Mutants of a nanobody designed against a DUF1566 domain-containing protein

The target was a DUF1566 domain-containing protein from Polaromonas sp. CF318.

Target sequence: MTAPAYNFNGRWGEYDQNVIGAQSRTDGVANTIAMAEAGSEIALKVLHLDFDGLKDLFIPSQTQLQHAYAVAPECFEKTGWYWSSTQGSRYNAFVQHFEYGCSDWLLKASEFRVRAFRAIPL

Starting nanobody, numbered sequentially along the chain: QVQLQESGGGLVQAGGSLRVSCAASGRTSDILVVAWFRQAPGKEREFLAAMVKTIYTKYGDSVRGRFTISRDYAKNSVDLQLDGLRPEDTAVYYCAASNSVRGFYRPERYDYWGQGTQVTVSS

Predicted structure:
């Protein structure tokens, strides 16, 4: 499910840019590909990462982050927001906080933390 | 640079199957997308399927449900299984590769191409 503790900060995308195909609440891989196709800095960075044993990374969807909070919250920083790959509108995308499990839809041009997840190779 | 080599084409009866393979060599570490296209005489290259890294696949509408893209880790190849073949599937099948995910349905976005392998489907 998760990559080793690799994370970084970045913007989800540009203000007022609708990314067609990045609206799934469950499929972080498909969202990440759509984001990268549209030029998203964090998606491009995640897809180009090639750590020894840390290939095939993606940005988790809304439900994938919420599941991570439910089953392994200790693997995440308690402060600050984590980006999901789930877009809410041309302006906002889903973020998760790990202290009390709060979530929000925040402006895509903001810089928040990204924790890459590992996909199962096909 | 990257060199792509298709194999597995041939003559097959309608309703039959073939498996075409794309082997990549050279500087392949930067490749994000490997895709299959085909081109029948007098027609433009048609997108069939793509694999982004090892984790995402996409199919063209005309072949969905009949063709399957997969990676063969033993041969280090990206294969396209062609099932339910019809005479209109007769074409040269091409493997292509790109270091970008942008516009992966479009043949002009690919930097590397194989020479093609002929698939001929008889009635």
């Amino acid at each position: 499910m998760t990559a080793p503790a690799y994370n970084f900060n970045g913007r989800w995308g540009e203000y007022d840019q609708n990314v067609i195909g990045a609206q799934s609440r469950t499929d972080g891989v498909a969202n990440t590909i759509a984001m990268a196709e549209a030029g998203s800095e964090i998606a491009l960075k995640v897809l180009h990462l090639d750590f020894d044993g840390l290939k095939d990374l993606f940005i988790p969807s809304q439900t994938q982050l919420q599941h991570a909070y439910a089953v392994a919250p200790e693997c995440f920083e308690k402060t600050g927001w984590y980006w999901s790959s789930t877009q809410g509108s041309r302006y906002n995308a889903f973020v998760q906080h790990f202290e009390y499990g709060c979530s929000d839809w925040l402006l895509k041009a903001s810089e928040f933390r990204v924790r890459a997840f590992r996909a199962i190779p096909l | 640079q990257v060199q792509l080599q298709e194999s597995g084409g041939g003559l097959v009866q309608a309703g039959g199957s073939l498996r075409v393979s794309c082997a990549a060599s050279g500087r392949t570490s930067d490749i994000l997308v490997v895709a299959w296209f085909r081109q029948a005489p007098g027609k433009e290259r048609e997108f069939l399927a793509a694999m982004v890294k090892t984790i995402y696949t996409k199919y063209g509408d005309s072949v969905r449900g009949r063709f399957t893209i997969s990676r063969d880790y033993a041969k280090n190849s990206v294969d396209l299984q062609l099932d339910g073949l019809r005479p209109e599937d007769t074409a040269v099948y091409y493997c292509a590769a790109s270091n970008s995910v942008r516009g992966f349905y479009r043949p002009e976005r690919y930097d590397y191409w194989g020479q093609g392998t002929q698939v001929t489907v008889s009635s």

All structures and binding outcomes described here came from computational prediction, and none was measured.

Mutant 1. The predicted annotation for K to F at position 53 with V to L at position 101 was strongly affinity-reducing. In the parent (the best design so far, here the starting nanobody), K53 in CDR2 hydrogen-bonded to the backbone of target L47, and V101 in CDR3 rested against target A36. The mutant could not be placed reliably on the target. A phenylalanine side chain cannot donate that hydrogen bond, although either mutation could have contributed.

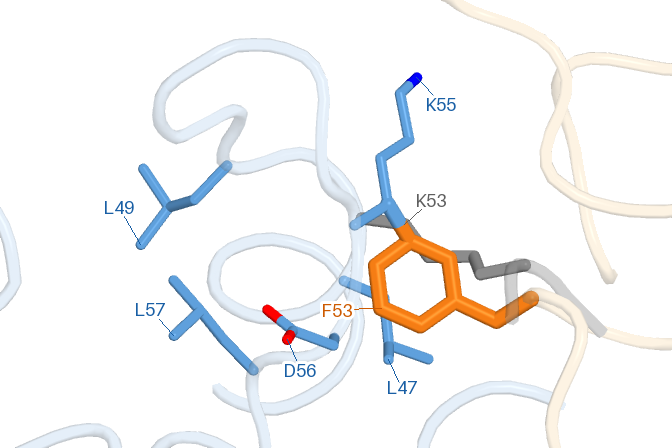
K to F at binder position 53, with the old side chain in gray, the new one in orange and target residues including L47, K55 and D56 in blue. In every panel, a dashed line is a polar contact in that particular model; the text counts only contacts that most of the models share.

Mutant 2. Introduced into the parent, L to S at position 32 was a predicted setback for binding. This CDR1 leucine had lain against target H48, and with serine the binding mode became uncertain. A small polar side chain probably could not replace the nonpolar surface covering the histidine.

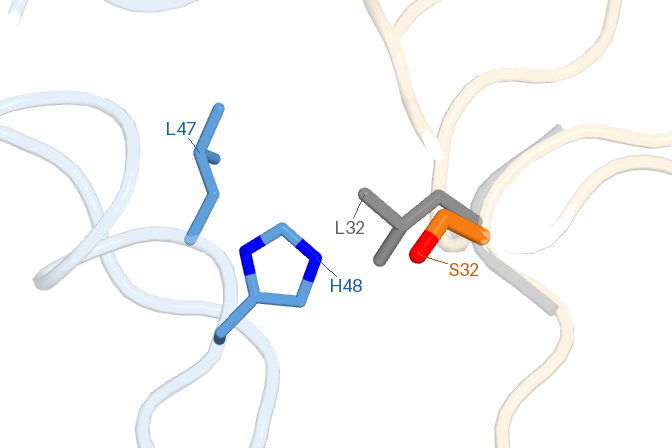
L to S at binder position 32, with target L47 and H48.

Mutant 3. Taken alone, R to P at position 102 gave a mutant expected to bind more tightly than the parent. The CDR3 arginine had contacted target E37 and G39, whereas proline only grazed E37. Elsewhere, binder L32 reached target L47, binder F104 met target I33, and the backbone of binder N99 hydrogen-bonded to target H48. Proline restricts the backbone and may have favored a better-fitting loop shape. This mutant became the parent.

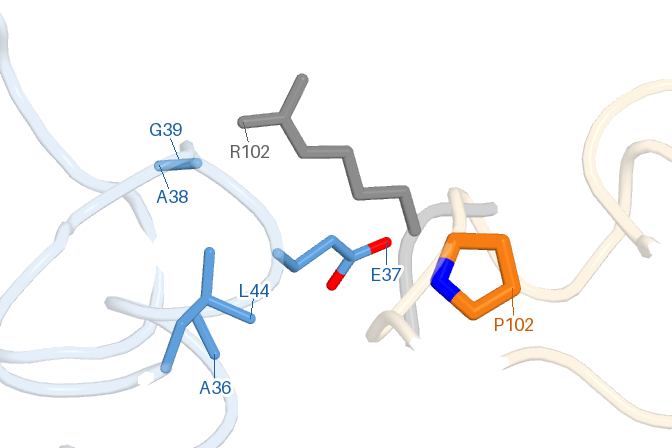
R to P at binder position 102, with target A36, E37 and G39.

Mutant 4. D to G at position 30 with V to I at position 52 yielded a binder modelled to grip the target far less firmly than the parent. Binder residue 30 still skimmed target H48, and residue 52 still met target I33. However, binder T54 lost its backbone hydrogen bond with target L122, and binder I55 left target V29 and D56. Gains, including a salt bridge from binder K58 to target E37, did not compensate. Added bulk at 52 or flexibility at 30 may have displaced CDR2.

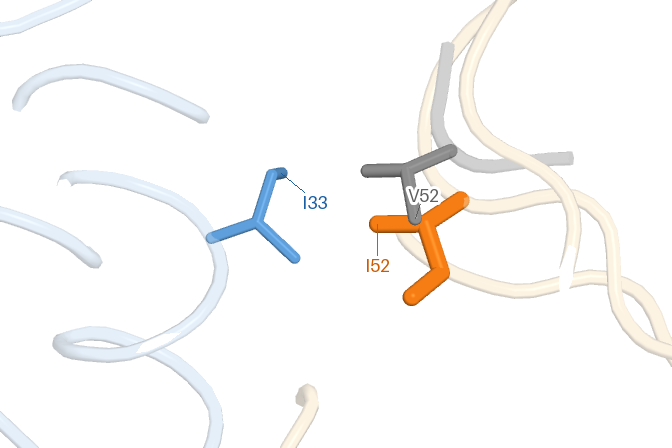
V to I at binder position 52, with target I33.

Mutant 5. The computed annotation for I to M at position 55 was affinity-enhancing. Both side chains sat against target V29, D56 and A119, so the contacts alone did not explain the gain. Flexible, unbranched methionine may have fitted this largely nonpolar site more comfortably. The mutation was kept.

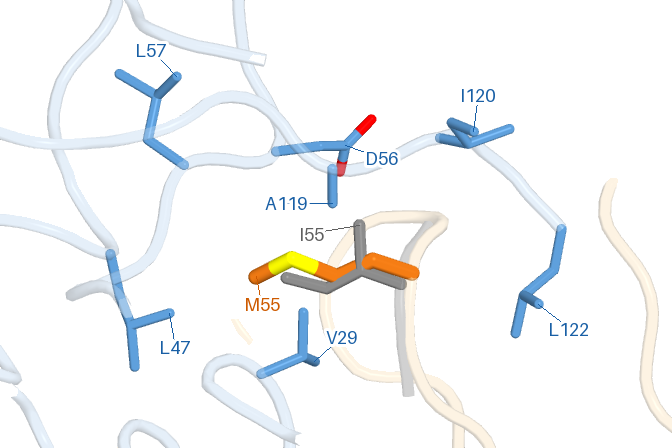
I to M at binder position 55, with target V29, D56 and A119.

Mutant 6. Introduced together, S to D at position 29 and T to A at position 57 were a predicted improvement for binding. Before and after, binder residue 29 had no persistent target contact, and residue 57 only brushed target L122. Binder M55 now also reached target L57, while framework Y73 leaned on target K55 and hydrogen-bonded to target D56. The benefit appeared indirect and could not be assigned to either mutation. Both were carried forward.

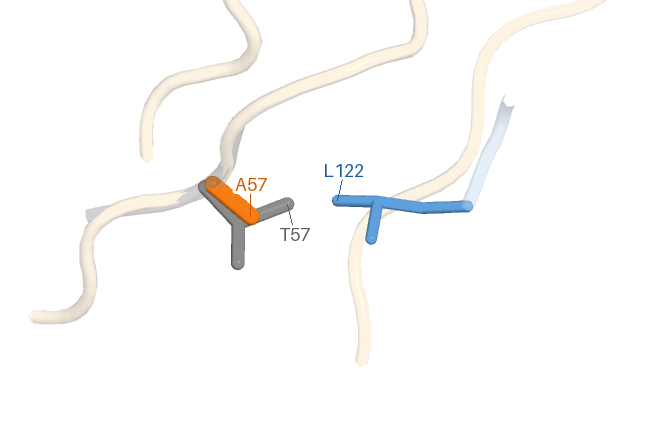
T to A at binder position 57, with target L122.

Mutant 7. On its own, K to F at position 53 gave a mutant expected to bind far less tightly than the parent. The lysine had hydrogen-bonded to the backbones of target L47 and K55 and lain against K55. With phenylalanine, no dependable pose emerged. Exposed backbone carbonyls suit a donor such as lysine, and its removal may also have been enough to explain mutant 1.

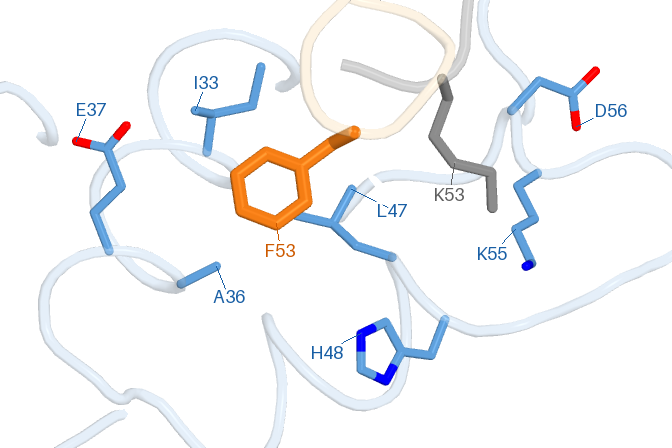
K to F at binder position 53, with target L47, H48 and K55.

Mutant 8. K to Q at position 53 with P to N at position 102 yielded a binder predicted to hold the target much less firmly than the parent. Its placement was uncertain, leaving no assured replacement for the lysine's bonds to target L47 and K55 or the proline's light contact with target E37. Glutamine can donate hydrogen bonds but is shorter than lysine and uncharged. That difference, a looser CDR3, or both may have been responsible.

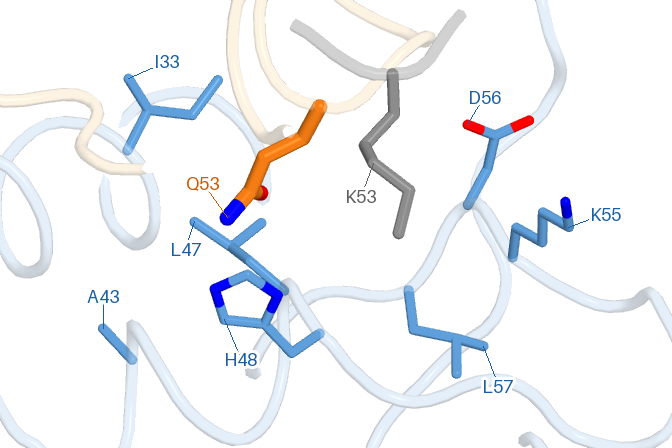
K to Q at binder position 53, overlaid on the parent's pose, with target L47, K55 and D56.

Mutant 9. For L to F at position 32, Y to E at position 56 and S to L at position 100, the predicted annotation was strongly affinity-reducing. In the parent, L32 contacted target L47 and H48, Y56 covered target V29, A30 and I33, and S100 grazed target L44. The mutant had no well-defined binding mode. Glutamate would be expected to suit the nonpolar patch poorly, but its effect was not isolated.

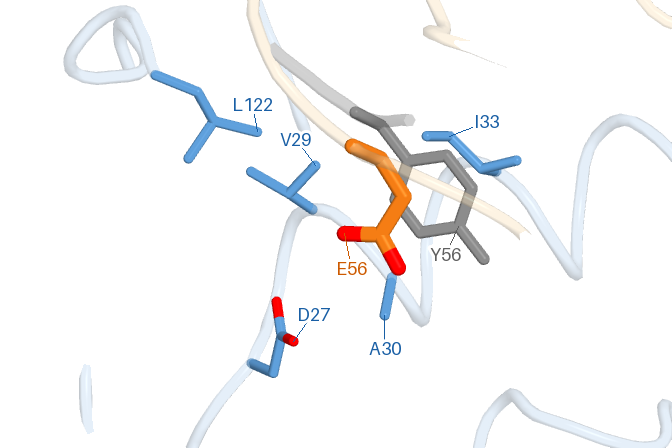
Y to E at binder position 56, with target V29, A30 and I33.

Mutant 10. Introduced into the parent, N to L at position 99 was a neutral change for predicted binding. Both residues hydrogen-bonded to target H48 through the binder backbone, which probably made the side chain unimportant. The mutation was not adopted.

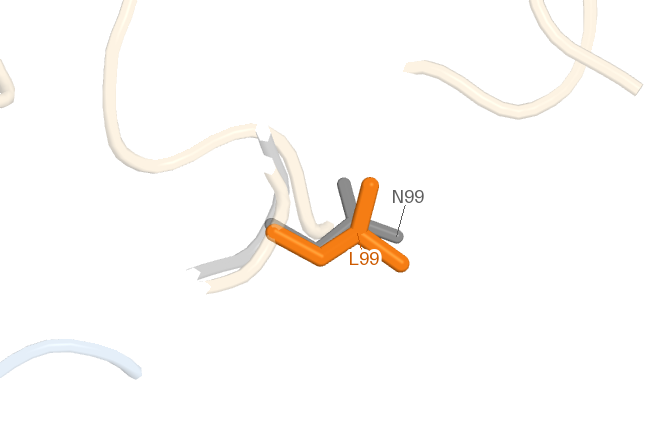
N to L at binder position 99, with no target residue near enough to show.

Mutant 11. Taken alone, V to A at position 101 gave a mutant expected to bind less tightly than the parent. Valine had rested on target A36 and E37, whereas alanine met target L44. Binder F104 gained contact with target E37, but binder Y73 lost its hydrogen bond to target D56. The smaller side chain probably let the binder settle less favorably, and valine was retained.

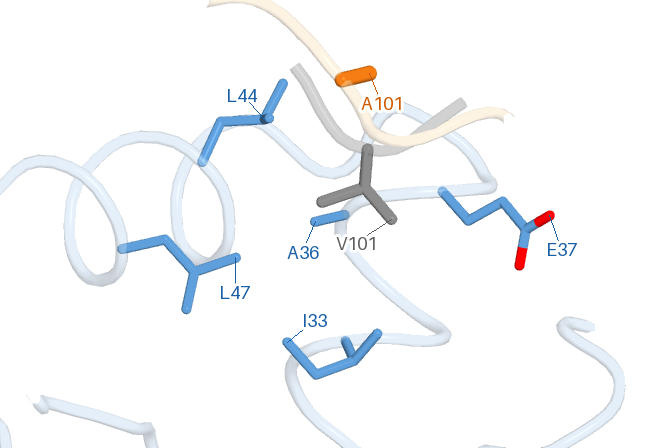
V to A at binder position 101, with target A36, E37 and L44.

Mutant 12. N to L at position 99 with G to K at position 103 yielded a binder modelled to grip the target more firmly than the parent. Glycine had scarcely reached target E37, whereas lysine formed a salt bridge with it. Binder L99 kept the backbone bond to target H48, binder Y73 settled against target D56, and binder F104 drew back from target I33. Because the leucine alone had been neutral, the gain probably came from the lysine. Both mutations entered the parent.

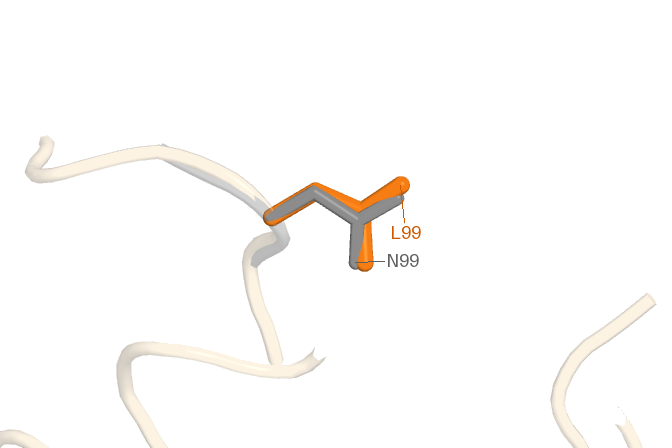
N to L at binder position 99, with no target residue within drawing range.

Mutant 13. The computed annotation for S to I at position 100 with F to T at position 104 was strongly affinity-reducing. The original residues had lightly touched target L44 and I33, respectively, and neither replacement held a contact. The salt bridge from binder K103 to target E37 also disappeared. The new β-branched side chains may have altered the loop shape that presented the lysine.

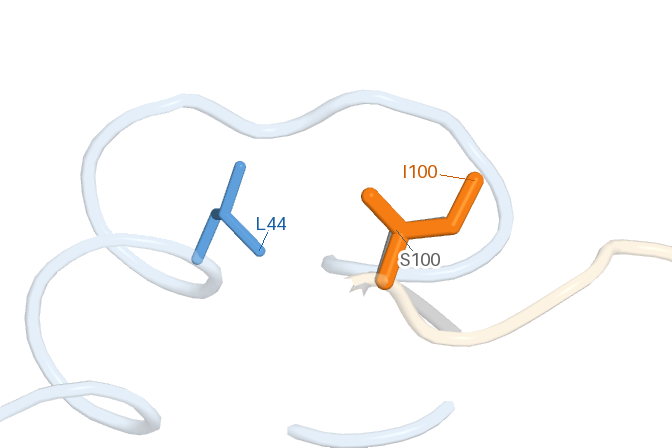
S to I at binder position 100, with target L44.

Mutant 14. Introduced together, L to V at position 32, V to M at position 34 and Y to L at position 105 were a predicted improvement for binding. Binder V32 preserved the contacts with target L47 and H48, while residues 34 and 105 had no lasting target contact in either design. Binder M51 newly met target L122, suggesting some repacking within the nanobody, although no single mutation could be credited. All three were kept.

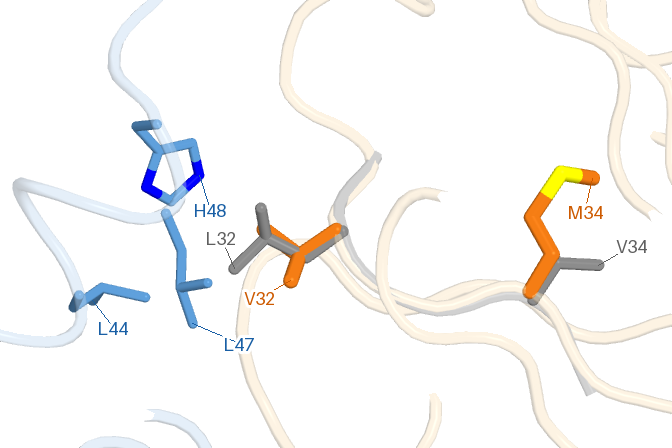
L to V at binder position 32 and V to M at position 34, with target L44, L47 and H48.

Mutant 15. By itself, T to H at position 54 gave a mutant expected to bind less tightly than the parent. Histidine preserved the backbone hydrogen bonds to target D56 and L122 and lay against target D56 and P121. However, the threonine's side-chain bond to D56 was lost, as was the salt bridge between binder K103 and target E37. The added packing apparently did not make up for these polar interactions.

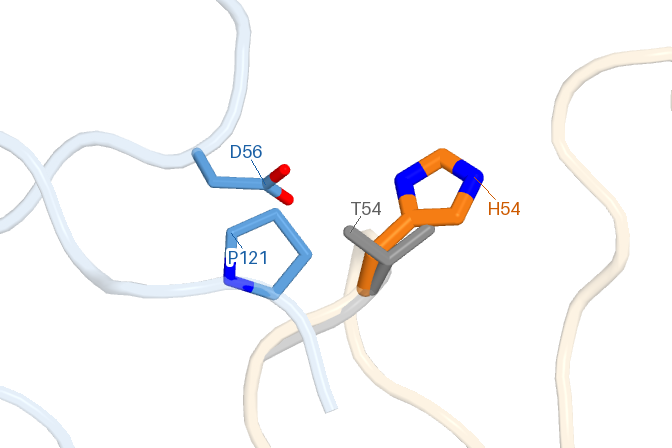
T to H at binder position 54, with target D56 and P121.

Mutant 16. K to Y at position 53, T to V at position 54 and Y to F at position 56 yielded a binder predicted to grip far less firmly than the parent. K53 had bonded to target L47, T54 had bonded to target D56 and L122, and Y56 had covered target V29, A30 and I33. No reliable complex was obtained. Losing the lysine amine and threonine hydroxyl was a plausible cause, although the mutations were not tested separately.

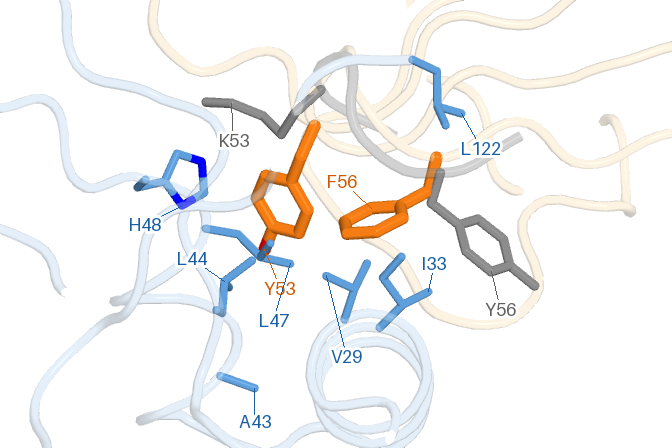
Y to F at binder position 56 and K to Y at position 53, overlaid on the parent's pose, with target V29, I33 and L47.

Mutant 17. The predicted annotation for M to F at position 55 with F to L at position 104 was affinity-reducing. Binder F55 kept the methionine's partners and added target L47, while L104 lost the faint contact with target I33. Binder D29 gained a salt bridge with target K55, and binder K53 settled against target L47. These mostly added contacts did not explain the decline, which may have reflected crowding at 55 or a change in CDR3 shape.

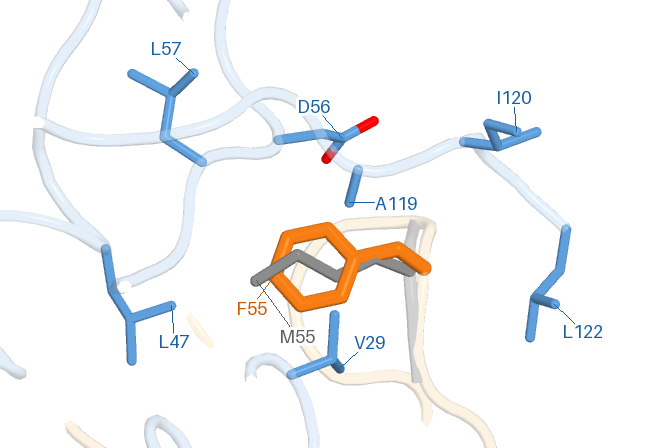
M to F at binder position 55, with target V29, L47, L57 and A119.

Mutant 14 was the best design overall and was predicted to bind far better than the starting nanobody. It carried the new residues D29, V32, M34, M55, A57, L99, P102, K103 and L105.

Final sequence: QVQLQESGGGLVQAGGSLRVSCAASGRTDDIVVMAWFRQAPGKEREFLAAMVKTMYAKYGDSVRGRFTISRDYAKNSVDLQLDGLRPEDTAVYYCAASLSVPKFLRPERYDYWGQGTQVTVSS

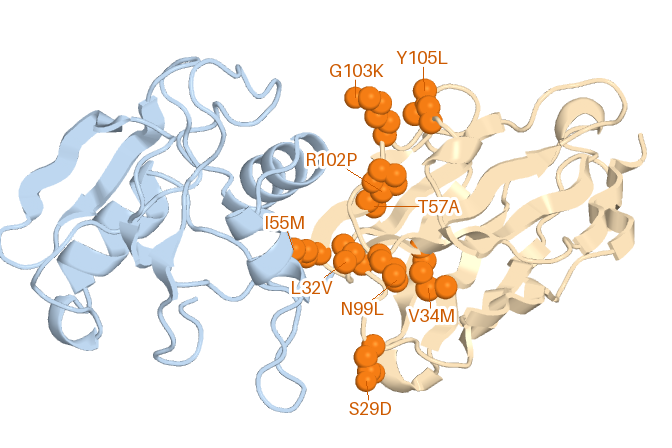
The final complex, with the target in pale blue, the binder in pale orange and side chains differing from the start as orange spheres.

Against this target, the predictions favored a CDR2 that combined hydrogen bonding with nonpolar packing. Lysine at binder position 53 reached the backbone of target L47, and threonine at 54 bonded to target D56 and L122. Flexible methionine at 55 fitted among target V29, L57 and A119, while valine at 52 and tyrosine at 56 covered the helical surface around target I33. Outside CDR2, the favored design had an aliphatic residue at 32 against target L47 and H48, and framework Y73 against target K55 and D56. In CDR3, the predictions preferred valine at 101, proline at 102 and a positive lysine at 103 opposite target E37, whereas position 99 bonded through its backbone and accepted asparagine or leucine.

The predictions disfavored every mutant that replaced binder K53, as well as serine at 32, histidine at 54 and alanine at 101. Evidence from combined mutations alone also argued against a negative charge at 56 and against replacing S100 or F104. Added contacts did not reliably improve predicted binding, particularly when an existing hydrogen bond or salt bridge was lost.